# Fitting a nanobody to a helical site on a Streptomyces isomerase

A helical surface that mixes charged and nonpolar side chains poses a double problem. A binder must cover the nonpolar groups closely, yet leave the polar ones with either water or a suitable partner. Here the surface belonged to a Streptomyces 5-carboxymethyl-2-hydroxymuconate Delta-isomerase, and the binder was a nanobody.

Target sequence: MPHLVLEYSGNVRDSFDPTAVLAEVHTALTTAGGFRPQDFKSRAVRLDTYAVGDGSREQSFANLDVRTFAGKSPETKAALAEAALAVLTRAFAQTMSETSCDVSVQVTELDRASYARARSEHA

Starting nanobody: QVQLVETGGGLVQAGGSLRLSCAASGNIFSAYQSGWFRQAPGKQRELVAAITNNGDTYYADSVKGRFTISRDNTKGSVYLQMNSLKPEDTAVYYCAALIKIPRGIFEQYWGRGTQVTVSS

Backbone model:
């Protein structure tokens, strides 16, 4: 763990490689939060159906959900959110300059008692 | 409201150098991230360089080794030193800053831009 979910409205203007953006987020979170790079499971979803504010199509958003186990300090969670936000503001810069754009990051804590995992590994 | 003002643009011959400066109304020293973006006519705005409050720097591949971003914490200014300029660097250059505002929210601010023109 952690699991990352990047969701953004389909009207964003930037032409980025979503995989490259997720890799930058992984680096930022590793530095800020002590995660190991091999533990991330991330996805990016461009949304075809969305509603923003009063329904203006010039409004856009991007949201990153960082799902991690409970037990991090408030200071660490804030640092994680801020570090990821910096990556997103670079990645969505064109959208932020051309539209009313909301970019946000949240840290969602999970209870270890309700988490199960299986994996396979090949050398 | 924070206003960012870019200075130092102009006309320069290929191979030349320019230094861009960005100052804010208020203290830009508190910015979590500051950066430079550029936009040529008919093209998307692209990242040139960024610097975070802890001093980490990021550069577009097209400018690595030629451009250097820096910050003067005493003046609250952000700089872009541009060396070995090429005609392809011709663009409007924008300063950007990610600043914490009340209630723990961050906002991204943009300058009006300064023209850089590199003649062959």

All structures and effects were computational, with each verdict decided by a structure prediction model's interface score and not by an assay. Each mutant was made from, and compared with, the best design so far, called the reference. Numbering ran sequentially along each chain, not by an antibody scheme.

## p.Tyr32Asn + p.Gln33Phe

In the binder's CDR1, Tyr32 lay against target Glu82 and Ala86. Gln33 touched target Ala86 and Arg90, and hydrogen-bonded to Thr89, Arg90 and the Ala86 backbone. The mutant ranked far lower, and the model could not place it reliably. Phenylalanine cannot make those side-chain bonds, a plausible cause, although asparagine may have contributed.

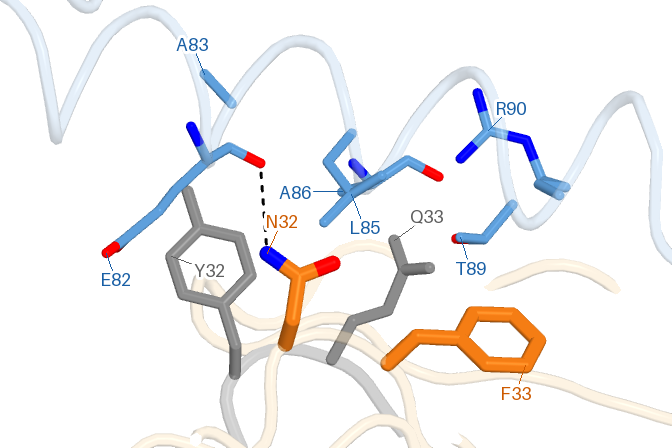
Replacements p.Tyr32Asn + p.Gln33Phe near target Glu82, Ala86, Thr89 and Arg90, with old side chains gray, new ones orange and target residues blue. Here and below, any dashes link polar atoms that lie close in one sampled model; the text goes by what most predictions agree on, which may be fewer bonds.

## p.Tyr32Leu + p.Tyr58Trp

Binder Tyr32 contacted target Glu82 and Ala86, while Tyr58 in CDR2 rested on target Arg90. This pair was superior by the score and became the reference.

Leu32 met Glu82 and Leu85, and Trp58 stayed on Arg90. Elsewhere, binder Ala50 reached Arg90, and binder Gln44 traded a hydrogen bond with the target's Arg13 backbone for one with Glu98. Binder Arg45 lost its backbone bond to Gln94, and binder Gln108 left Met96. Leucine may have suited the nonpolar Leu85, and tryptophan's broad ring the arginine, but neither replacement was isolated.

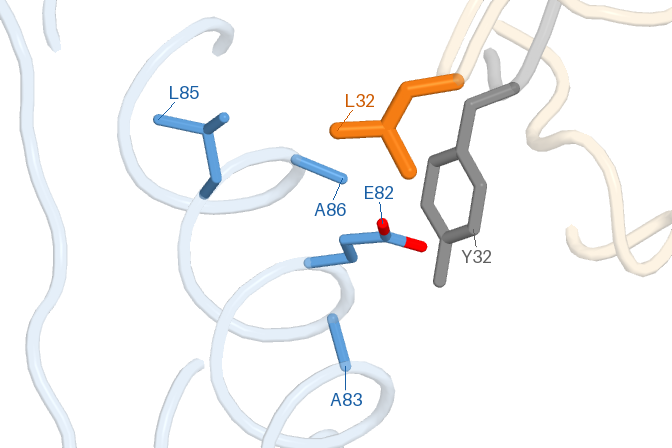
Replacement p.Tyr32Leu beside target Glu82, Leu85 and Ala86.

## p.Thr52Tyr

Thr52 in the binder's CDR2 only grazed target Ala86 and Arg90. With tyrosine there, computed binding went down sharply. No dependable arrangement emerged, perhaps because the ring needed more room than this edge offered.

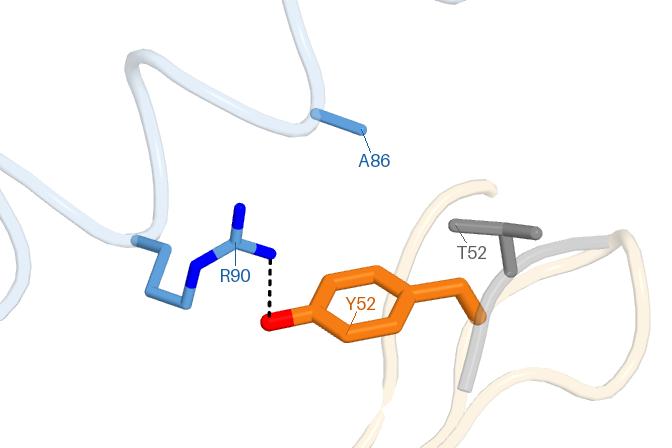
Replacement p.Thr52Tyr near target Ala86 and Arg90.

## p.Phe106Leu

The binder's CDR3 laid Phe106 against target Glu82 and Leu85. Leucine was computed to be strongly unfavorable, and the docking became uncertain. Since both residues are hydrophobic, the ring's size or flat shape probably mattered.

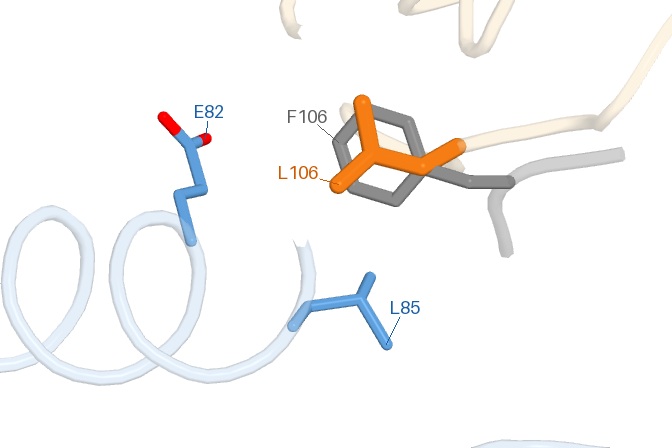
Replacement p.Phe106Leu beside target Glu82 and Leu85.

## p.Gln33Tyr + p.Phe106Lys

Binder Gln33 bonded to target Ala86, Thr89 and Arg90, and binder Phe106 covered Glu82 and Leu85. The mutant was far inferior by the score, with no trustworthy placement. Lysine might have paired with Glu82, but losing either the ring or the glutamine's bonds could have outweighed that.

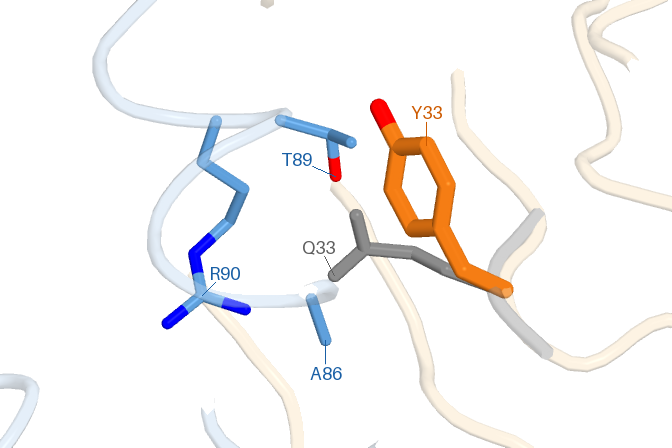
Replacement p.Gln33Tyr, laid onto the earlier design's pose, near target Ala86, Thr89 and Arg90.

## p.Arg103Ile

Arg103 in the binder's CDR3 had no lasting target contact. The ranking was essentially unchanged, so the reference stayed. Isoleucine found no partner either, suggesting that this charge mattered little to the interface.

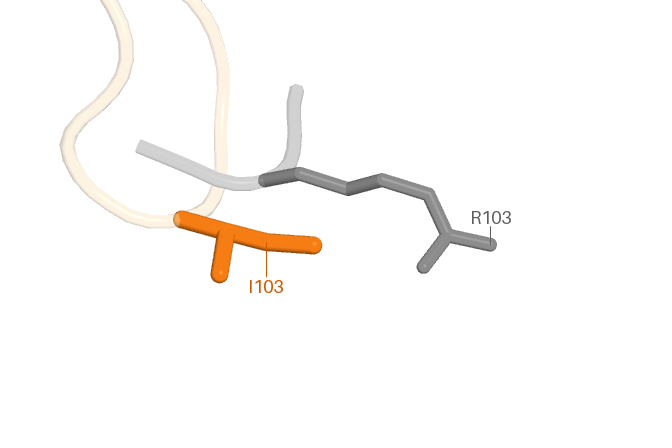
Replacement p.Arg103Ile, with no target residue close enough to draw.

## p.Leu32Gly + p.Leu98Phe

Binder Leu32 touched target Glu82 and Leu85, and Leu98 in CDR3 touched target Thr89. Computed binding fell steeply, and the model settled on no credible complex. Glycine removed a contacting side chain while phenylalanine added bulk, and either could have spoiled the fit.

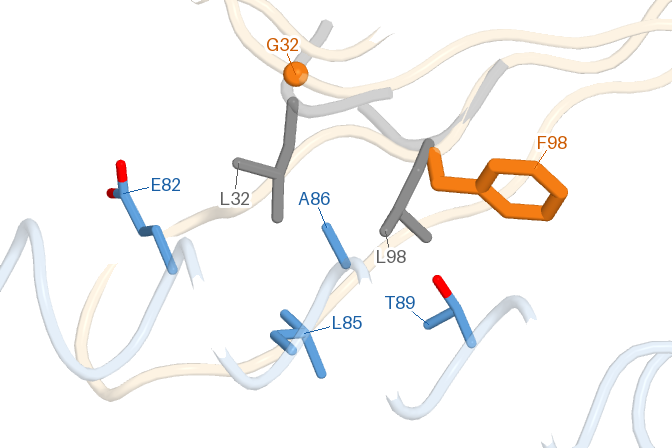
Replacements p.Leu32Gly + p.Leu98Phe, laid onto the earlier design's pose, near target Glu82, Leu85, Ala86 and Thr89.

## p.Thr57Pro + p.Ile99Val

Neither Thr57 in the binder's CDR2 nor Ile99 in its CDR3 consistently touched the target. The mutant ranked higher and was carried forward. The new residues also made no steady contact, but binder Lys100 gained a salt bridge to target Glu82. A shift in loop shape may have allowed this, though which replacement was responsible remained unknown.

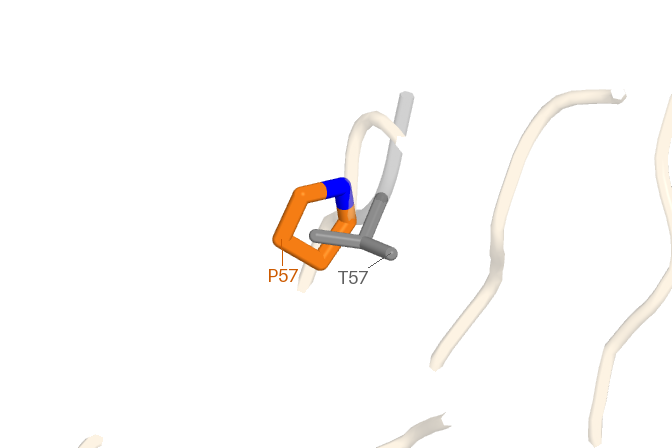
Replacement p.Thr57Pro, with no target residue near enough to show.

## p.Gln33Phe

Binder Gln33 still hydrogen-bonded to target Thr89, Arg90 and the Ala86 backbone. Alone, this replacement was computed to be highly unfavorable, leaving the binder's position unresolved. Together with the earlier tyrosine mutant, it suggested a need for a slender amide that both donates and accepts hydrogen bonds.

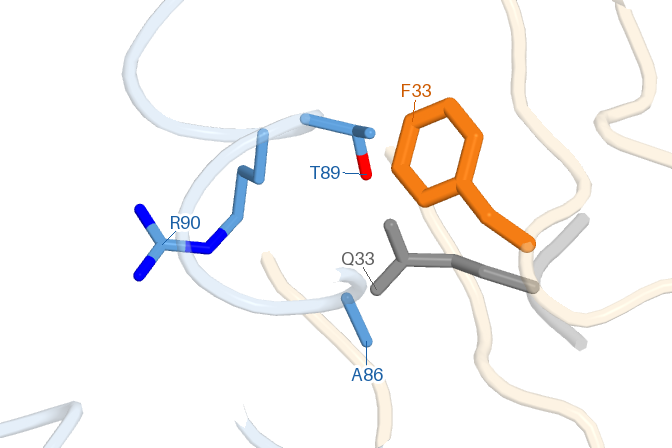
Replacement p.Gln33Phe near target Ala86, Thr89 and Arg90.

## p.Leu98Val

Binder Leu98 spanned target Leu85 and Thr89. Valine ranked much lower. It kept Thr89 but lost Leu85, while binder Gln108 regained target Met96. The shorter side chain probably lacked reach, and the earlier phenylalanine mutant gave no sign that more bulk would help.

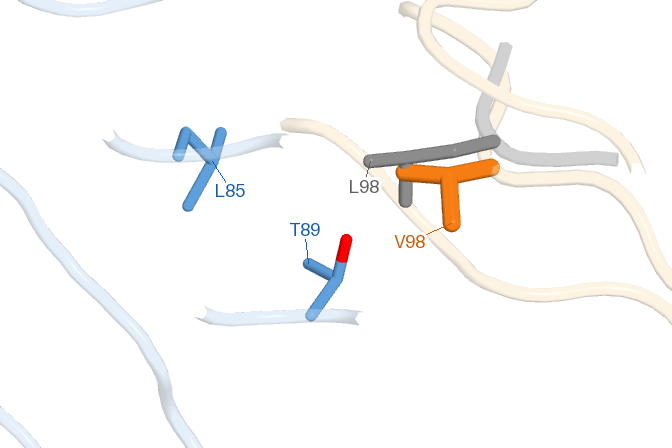
Replacement p.Leu98Val beside target Leu85 and Thr89.

## p.Leu32His + p.Ala50Ser

In the reference, binder Leu32 contacted target Glu82, Leu85 and Ala86, and Ala50 in CDR2 sat against target Arg90. The pair proved markedly inferior by the score and yielded no reliable structure of the complex. Both replacements made close contacts more polar, possibly at a cost in shedding water, but their effects could not be separated.

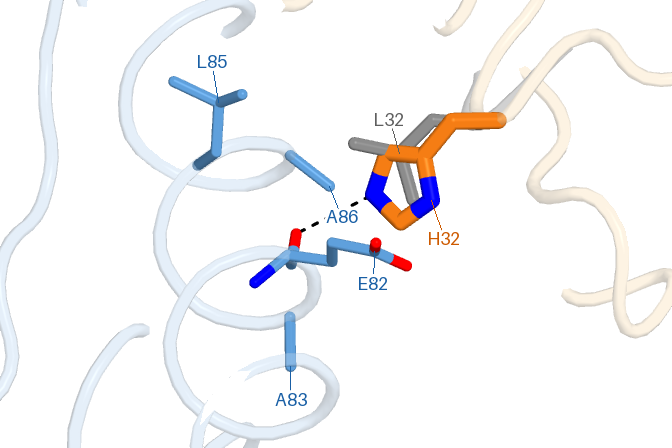
Replacement p.Leu32His near target Glu82, Leu85 and Ala86.

## p.Ile28Thr + p.Lys100Arg + p.Arg103Ile + p.Gln108Ile

Binder Lys100 formed a salt bridge with target Glu82, whereas Ile28 in CDR1 and Arg103 and Gln108 in CDR3 had no steady partners. Computed binding went up, making this mutant the reference.

Arg100 kept the bridge, Ile108 settled against target Met96, and Thr28 and Ile103 stayed out of contact. Arginine can engage a carboxylate through two nitrogens, and isoleucine suits methionine's nonpolar chain. Either could explain the gain, but no single replacement could be credited.

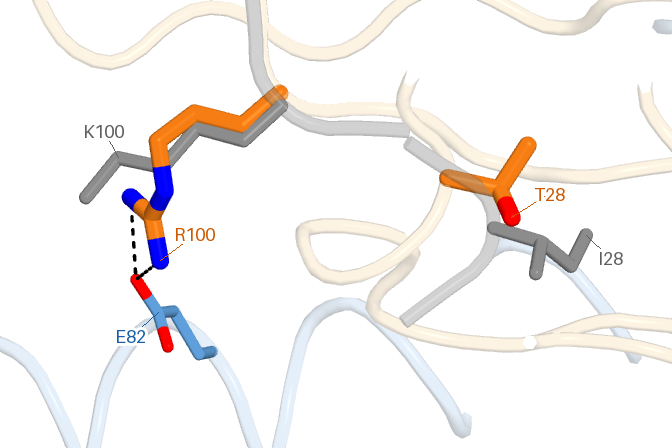
Replacements p.Lys100Arg + p.Ile28Thr, with target Glu82.

## p.Leu32Phe

Binder Leu32 lay against target Glu82 and Leu85. The phenylalanine mutant ranked far below the reference.

Phe32 touched Glu82 and Ala86 instead. Neighboring Gln33 lost its hydrogen bond to the Ala86 backbone and its contacts with Arg90, although binder Gln44 gained contact with target Gln94. The ring may have displaced Gln33. The starting tyrosine had coexisted with those bonds, however, so any such effect probably depended on the surrounding design.

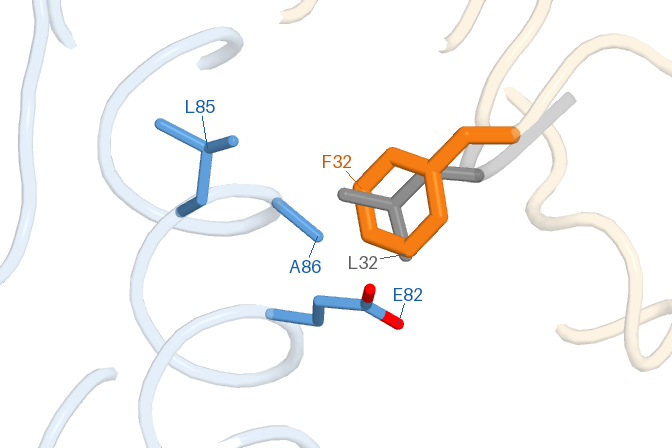
Replacement p.Leu32Phe beside target Glu82, Leu85 and Ala86.

## p.Arg100Gln

Binder Arg100 paired with target Glu82. Glutamine was inferior by the score and held no steady contact. As lysine and arginine had both formed the bridge, positive charge was the likely missing ingredient.

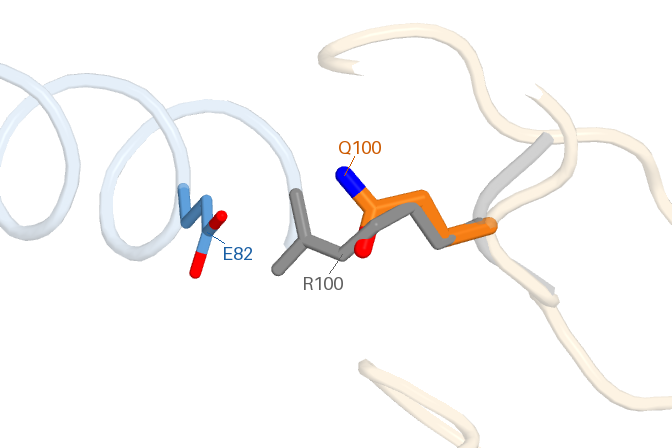
Replacement p.Arg100Gln near target Glu82.

## p.Pro102Gly

Pro102 in the binder's CDR3 had no persistent contact with the target. Glycine was computed to be favorable and was kept. It made no steady contact either, though binder Gln44 now rested against target Gln94. Added flexibility may have helped the loop settle, but the contacts did not clearly explain the gain.

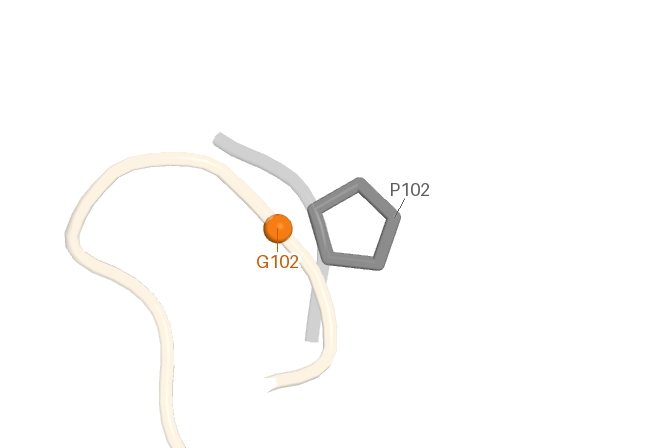
Replacement p.Pro102Gly, with no target residue within drawing range.

## The final design

That last mutant was the best overall, ranking far above the start with a confidently predicted interface. It carried p.Ile28Thr + p.Tyr32Leu + p.Thr57Pro + p.Tyr58Trp + p.Ile99Val + p.Lys100Arg + p.Pro102Gly + p.Arg103Ile + p.Gln108Ile.

Final sequence: QVQLVETGGGLVQAGGSLRLSCAASGNTFSALQSGWFRQAPGKQRELVAAITNNGDPWYADSVKGRFTISRDNTKGSVYLQMNSLKPEDTAVYYCAALVRIGIGIFEIYWGRGTQVTVSS

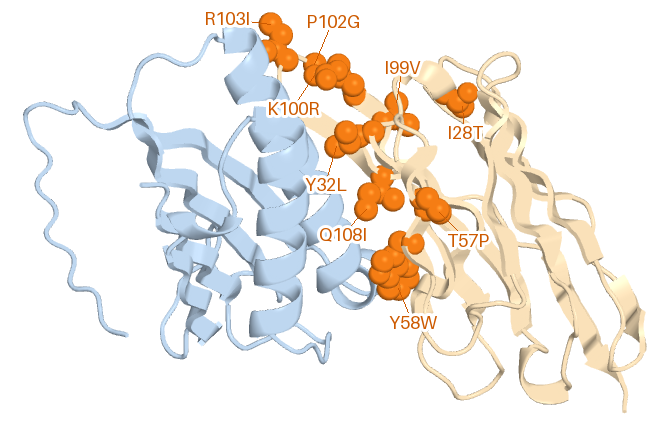
The whole final complex, with the target pale blue, the binder pale orange and side chains that differ from the start as orange spheres.

## What this target asked of a binder

The predictions favored glutamine at binder position 33, bonding to target Thr89, Arg90 and the Ala86 backbone. Around target Leu85 they favored closely fitted hydrophobic groups: leucine at binder positions 32 and 98 and phenylalanine at 106. Opposite target Glu82 they favored a positive charge at 100.

Binder Trp58 on target Arg90 and Ile108 on Met96 were less firmly supported, having arrived with other replacements. Binder Ala50 and framework residues Phe37, Gln44, Leu47 and Trp110 completed the modelled interface along target Arg90, Ala93, Gln94 and Ser97.

The predictions argued against aromatic rings at binder positions 33 and 52, phenylalanine at 32, smaller side chains at 98 or 106, and loss of the charge at 100. They left more room for change at loop positions outside the interface.